A tryptophan, the only one in the target, sits on a helix just beyond a β-strand and makes a good landmark for this site. The target is an antitoxin from Hyphomicrobiales, and the design is a 78-residue minibinder. All structures here are modelled, and the effects come from computed assessments of the interface, with nothing measured in a lab.

Target sequence: MDEECHYEELSLNNAKAVLSAPVDRAVAGEPTIITRHGREEAILVSFEEWERMSKAPSFTDLPLAFPAS

Starting binder: PPEEENVEVVAIIRLKSGHRALIRMRREDGGFRLEAYEEVDGNWVPLDLEIDSPFESIEEAALRMFDLIEIILEADEQ

A model of the two together, with the target as the first chain:
């Protein structure tokens, strides 16, 4: 069954304008997708969530693709 | 452990090659530290960037983190 995840998206310029808010959301377990020129370029997540993703034998098990918006 | 805990996040950045870069922000006694890495052959290798950690406030650290994301993406686009 296909499952769409809807992470909050924020342009890089807007992220700079709101500063710590996306960081605070990530700490609370709510990732934010950072976009640039309309493309999803980065994702901000908590270290705990990232560690959970990377608990496989190495750091190489990070997610390969961001969720579709 | 120190009173303040766990402001610790990562930004994972998608590069054209299919490789990734990563910026880690963590709280330390002197403020907030940023570290940057690039994925090379399944390993995270430190990037040689001038970051100026630590930062006294989370706002300053966040701004720098977002600036670093842009720097990394622009370098990738060459």
């Amino acid at each position: 069954m296909d499952e769409e995840c809807h992470y909050e998206e924020l342009s890089l310029n807007n992220a700079k304008a709101v500063l710590s808010a996306p960081v605070d959301r990530a700490v609370a377990g709510e990732p934010t997708i950072i976009t640039r020129h309309g493309r999803e370029e980065a994702i901000l997540v908590s270290f705990e969530e990232w560690e959970r993703m990377s608990k496989a034998p190495s750091f190489t098990d990070l997610p390969l693709a961001f969720p579709a918006s | 452990p120190p009173e303040e805990e766990n402001v610790e996040v990562v930004a994972i950045i998608r590069l054209k090659s299919g490789h990734r870069a990563l910026i880690r922000m963590r709280r330390e006694d002197g403020g907030f530290r940023l570290e940057a890495y690039e994925e090379v052959d399944g390993n995270w290798v430190p990037l040689d960037l001038e970051i100026d950690s630590p930062f006294e406030s989370i706002e300053e650290a966040a701004l720098r983190m977002f600036d670093l994301i842009e720097i990394i993406l622009e370098a990738d686009e060459q």

That landmark is Trp50. The binder's first strand runs alongside the target, hydrogen bonding backbone to backbone with its Glu41, Ile43, Val45 and Phe47, while binder side chains lean against Phe47 and Trp50. The binder's helix covers the target's Leu12, Leu19 and Val23 and forms salt bridges with its Lys16 and Arg36. Each round starts from the best design so far, the parent.

Round 1 makes E3A, and predicted binding is unchanged. Neither glutamate nor alanine holds a lasting contact with the target from this binder loop, so the lost charge probably matters little. The parent stays.

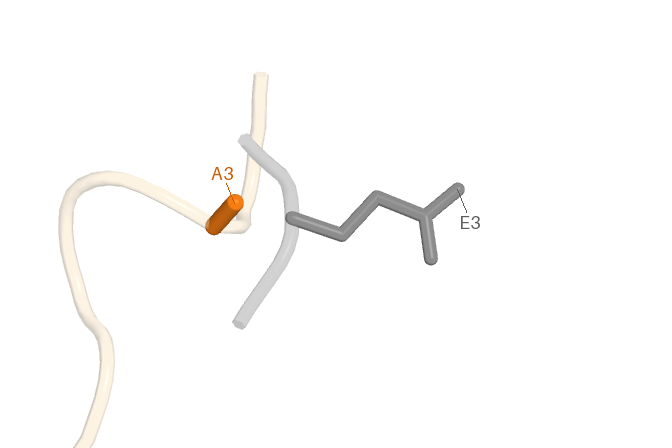
E3A, with no target residue near enough to draw; close-ups show old side chains in gray, new ones in orange and target residues in blue. Here and below, any dashes link polar atoms that lie close in one sampled model; the text goes by what most predictions agree on, which may be fewer bonds.

In round 2, I12F/R14K is predicted to bind more weakly and is dropped. Both first-strand positions keep their backbone hydrogen bonds, and Phe12 reaches the target's Val45 as well as Ile43 and Trp50. However, the binder's Leu22 leaves Trp50 and its Arg24 leaves Phe47. The larger ring may crowd these neighbours, though its effect cannot be separated from the lysine's.

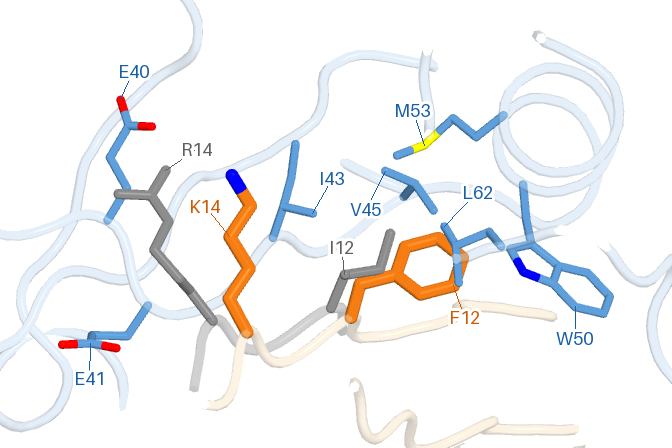
I12F/R14K beside the target's Glu41, Ile43, Val45 and Trp50.

Round 3, V10Y, scores level with the parent and is not kept. The tyrosine retains valine's backbone bond to the target's Val45 and its contact with Phe47, but misses Trp50, and the binder's Arg24 comes off Phe47. A bigger side chain on this strand finds no new partner.

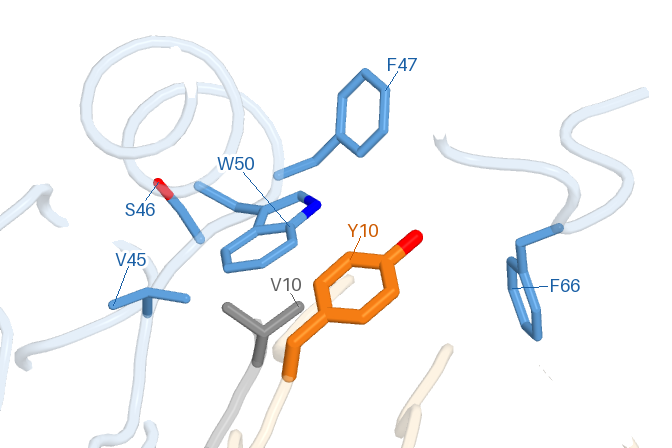
V10Y with the target's Val45, Phe47 and Trp50.

For round 4, E59S/E70D leaves predicted binding about the same. On the binder's helix, Ser59 still touches the target's Leu19 but gives up Ser20. Asp70 keeps the contact with Leu12 and the salt bridge to Lys16, and adds a bridge to Arg36. Gains and losses may cancel, and neither change is carried forward.

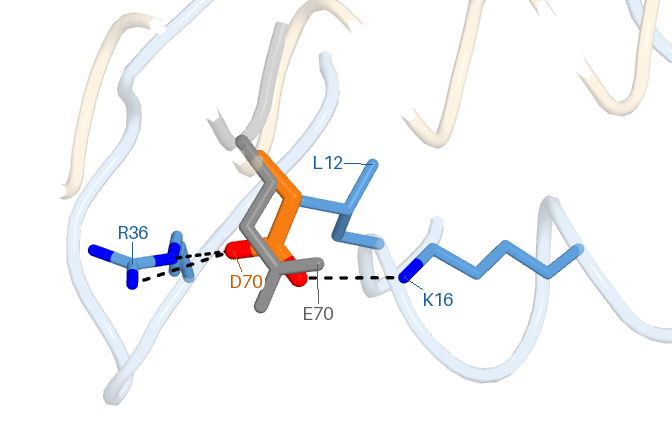
E70D among the target's Leu12, Lys16 and Arg36.

Round 5 tries G42Y/I58T, with no real effect on predicted binding. Binder loop position 42 has no stable target contact before or after. On the helix, Ile58 rests against the target's Ser20 and Val23, whereas the smaller, more polar threonine only grazes Ser20. That loss seems tolerable in this pairing, but the parent stands.

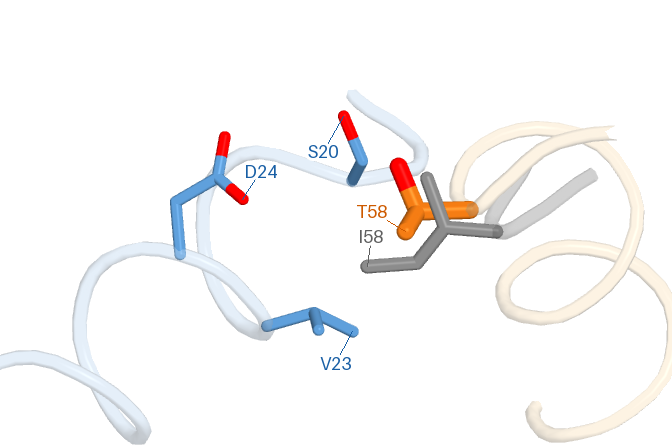
I58T near the target's Ser20, Val23 and Asp24.

In round 6, A11I/S17D is predicted to bind more tightly and becomes the parent. On the binder's first strand, Ala11 scarcely reaches the target's Ile43 and Leu44, while isoleucine settles against Leu44. Loop position 17 makes no lasting contact either way.

Nearby contacts rearrange too: the binder's Val9 gains the target's Ser46, its Phe66 trades Leu12 for Ile34, and its Met65 eases off Leu44. A β-branched, hydrophobic side chain suits a strand facing leucine, so Ile11 is the likelier cause, although neither change is tested alone.

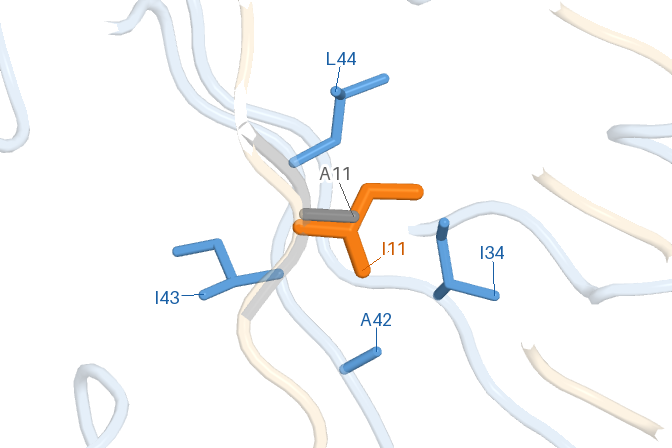
A11I with the target's Ile34, Ala42, Ile43 and Leu44.

Round 7, E39S/M65F, is predicted to weaken binding and is discarded. Position 39, on the binder's third strand, has no regular target partner. On the helix, Phe65 presses on the target's Val23 and Leu44, which methionine only brushes. Meanwhile the binder's Phe66 loses Ile34, and its Ile12 loses the target's own Phe66. The new ring may gain its place at its neighbours' expense.

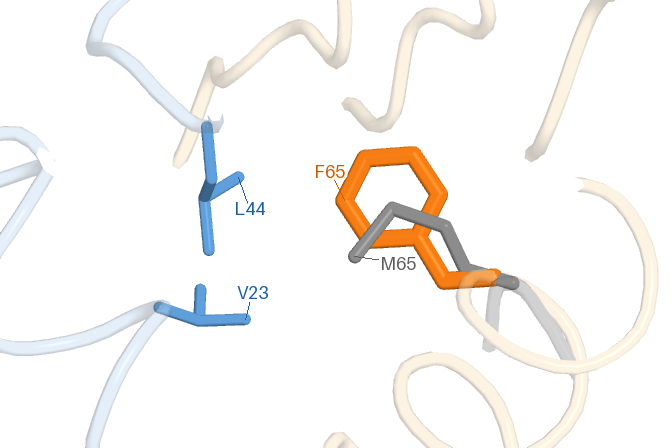
M65F next to the target's Val23 and Leu44.

Round 8 makes P1S, and predicted binding is improved, so Ser1 joins the parent. Neither residue engages the target from the binder's N-terminus, and the only contact difference is that the binder's Ile12 parts from the target's Phe66. The contacts do not explain this gain.

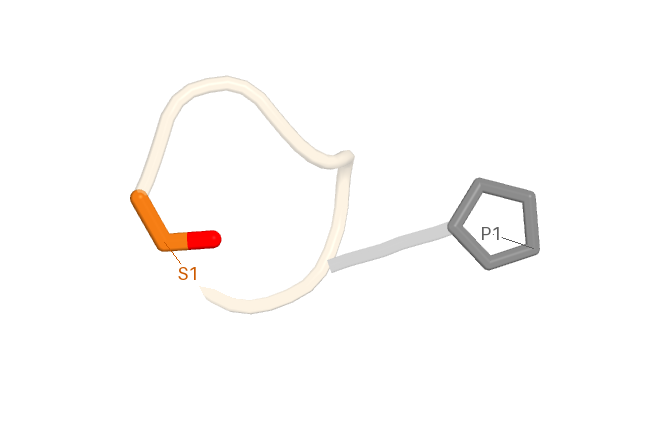
P1S, with the old binder laid onto the new pose and no target residue close enough to draw.

With I13F/R14I in round 9, predicted binding is reduced, and the parent stays. Phe13 meets the target's Ala42 just as isoleucine does, but Ile14 loses arginine's backbone hydrogen bond to Glu41. The binder's Phe66 also leaves Ile34 and Leu44 for Leu12. Isoleucine has the same backbone groups as arginine, so the broken bond suggests that one or both changes displace this end of the strand.

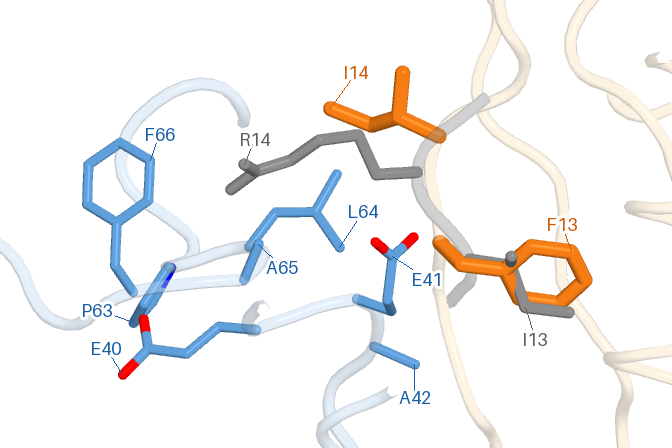
I13F/R14I with the target's Glu40, Glu41, Ala42 and Phe66.

Round 10, R24L/L73M, scores far below the parent and is rejected. On the binder's second strand, Arg24 lies against the target's Phe47, whereas leucine only skims Val23. Met73 keeps the helix's contact with Glu41. The whole pose shifts, and the binder's Glu8 loses both its backbone bond and its packing with Phe47. Arginine's long side chain may help hold that ring in place, but either change could be responsible.

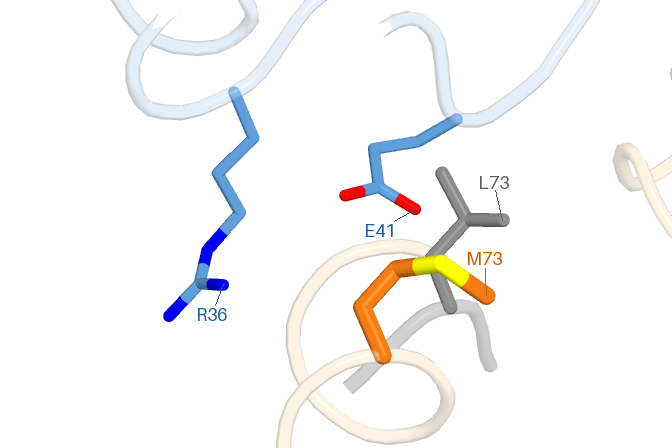
L73M by the target's Arg36 and Glu41, with the old binder laid onto the new pose.

Round 11 repeats E3A on the current parent, and predicted binding again holds steady. The binder's loop still has no persistent target contact at this position, and Glu3 remains.

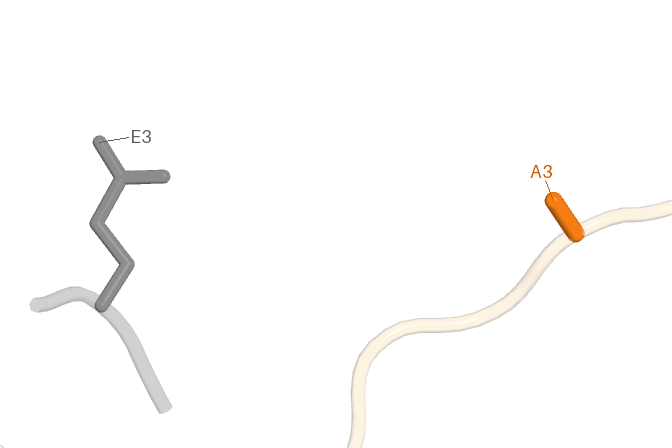
E3A, with the old binder overlaid on the new pose and no target residue in drawing range.

In round 12, L22M is predicted to bind about as well as the parent and is not adopted. Methionine takes over leucine's contact with the target's Trp50, suggesting that either hydrophobic side chain serves on this part of the second strand.

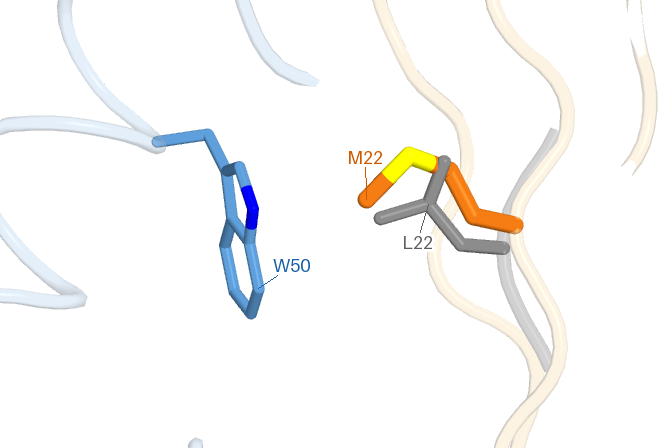
L22M beside the target's Trp50.

Round 13 brings V9R/V10F, which is predicted to bind far more weakly. The binder's Val9 nestles against the target's Val23, Leu44 and Ser46. Arginine keeps Ser46 but reaches to Ala26 and Val27, hydrogen bonding to the Ala26 backbone. Phe10 keeps valine's contacts and adds packing with Val45 and Ser46.

Elsewhere, the binder's Met25, Ile58 and Glu59 lose the target's Val23, Ser20 and Leu19, respectively. Since tyrosine is tolerated at position 10, a long, charged residue in Val9's mostly hydrophobic niche is the stronger suspect, though that is not isolated. Both changes are dropped.

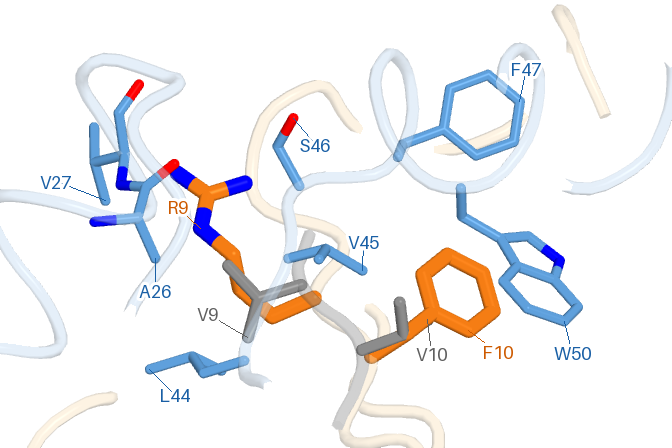
V9R/V10F with the target's Ala26, Val27, Leu44, Phe47 and Trp50.

Round 14, R20Q, makes no appreciable difference to predicted binding. Arg20, on the binder's second strand, has only a glancing contact with the target's Phe59, and glutamine has no stable one. There is apparently little to lose, and the parent is retained.

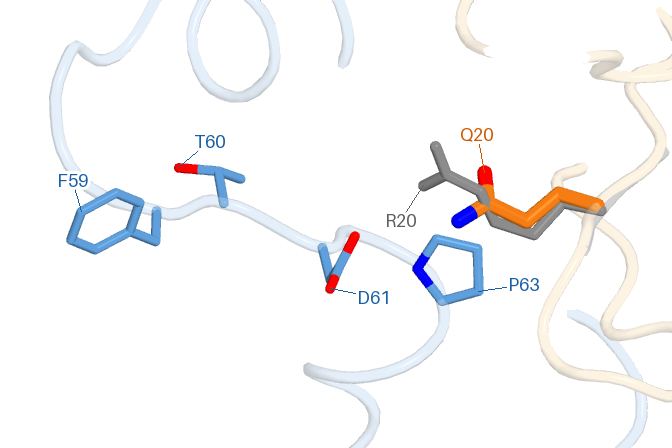
R20Q near the target's Phe59, Thr60, Asp61 and Pro63.

In round 15, L22A/W44L scores on a par with the parent and is set aside. Ala22 gives up the target's Trp50 and meets its Phe66 instead. On the binder's fourth strand, Trp44 hardly reaches Trp50, while leucine contacts the target's Leu64 and Phe66. One hydrophobic patch may be standing in for another.

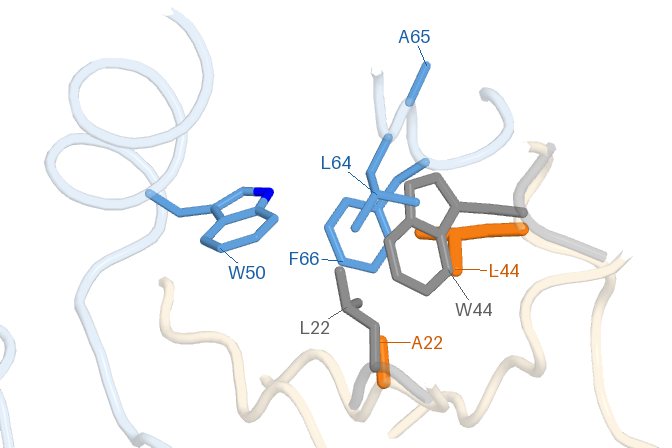
L22A/W44L with the target's Trp50, Leu64 and Phe66.

Round 16, E8N/E59D, is predicted to strengthen binding, and both changes are kept. On the first strand, Asn8 preserves glutamate's backbone bond and packing with the target's Phe47. On the helix, Asp59 stays against Leu19 and adds hydrogen bonds to the side chain and backbone of Ser20. The binder's Phe66 also gains Leu19. The shorter acid seems better placed for Ser20, but the credit belongs to the pair.

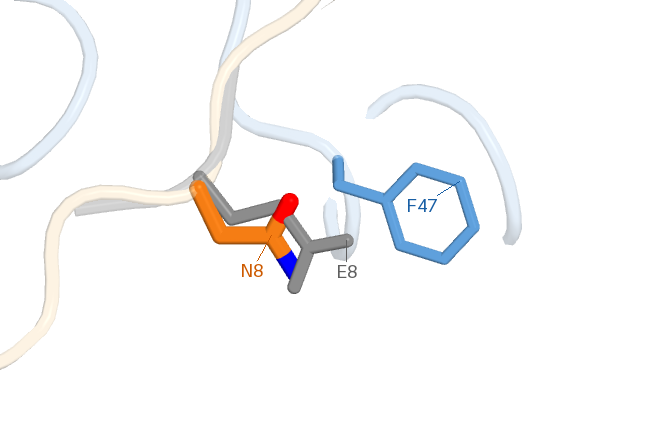
E8N beside the target's Phe47.

The best design overall is P1S/E8N/A11I/S17D/E59D. It is predicted to bind far more tightly than the start, and its interface is modelled with confidence.

Final binder: SPEEENVNVVIIIRLKDGHRALIRMRREDGGFRLEAYEEVDGNWVPLDLEIDSPFESIDEAALRMFDLIEIILEADEQ

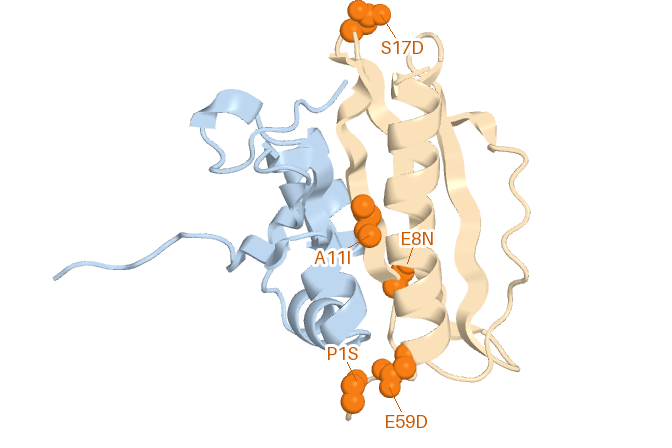
The whole final complex, with the target in pale blue, the binder in pale orange and side chains that differ from the start as orange spheres.

Against this target, the predictions favor a strand whose positions 8, 10, 12 and 14 pair with the backbone of the target's Phe47, Val45, Ile43 and Glu41. Valine and isoleucine suit binder positions 9 to 13, covering the target's Val23, Ala42 and Leu44 on one face and Ile43, Phe47 and Trp50 on the other. The long side chain of the binder's Arg24 flanks Phe47.

On the binder's helix, the favored arrangement has aromatic Phe66 among the target's Leu19, Pro22, Ile34 and Leu44, supported by hydrophobic residues at 63 and 69. A short hydrogen-bond acceptor at 59 faces Ser20, acids at 67 and 70 meet Lys16, and acids at 74 and 77 meet Arg36.

The predictions disfavor designs with arginine at binder position 9, phenylalanine at 12, 13 or 65, or R24L/L73M, although all of that evidence comes from paired changes. They suggest filling spare room with a modest hydrophobic side chain, and avoiding bulk that costs the strand its pairing or its neighbours their contacts.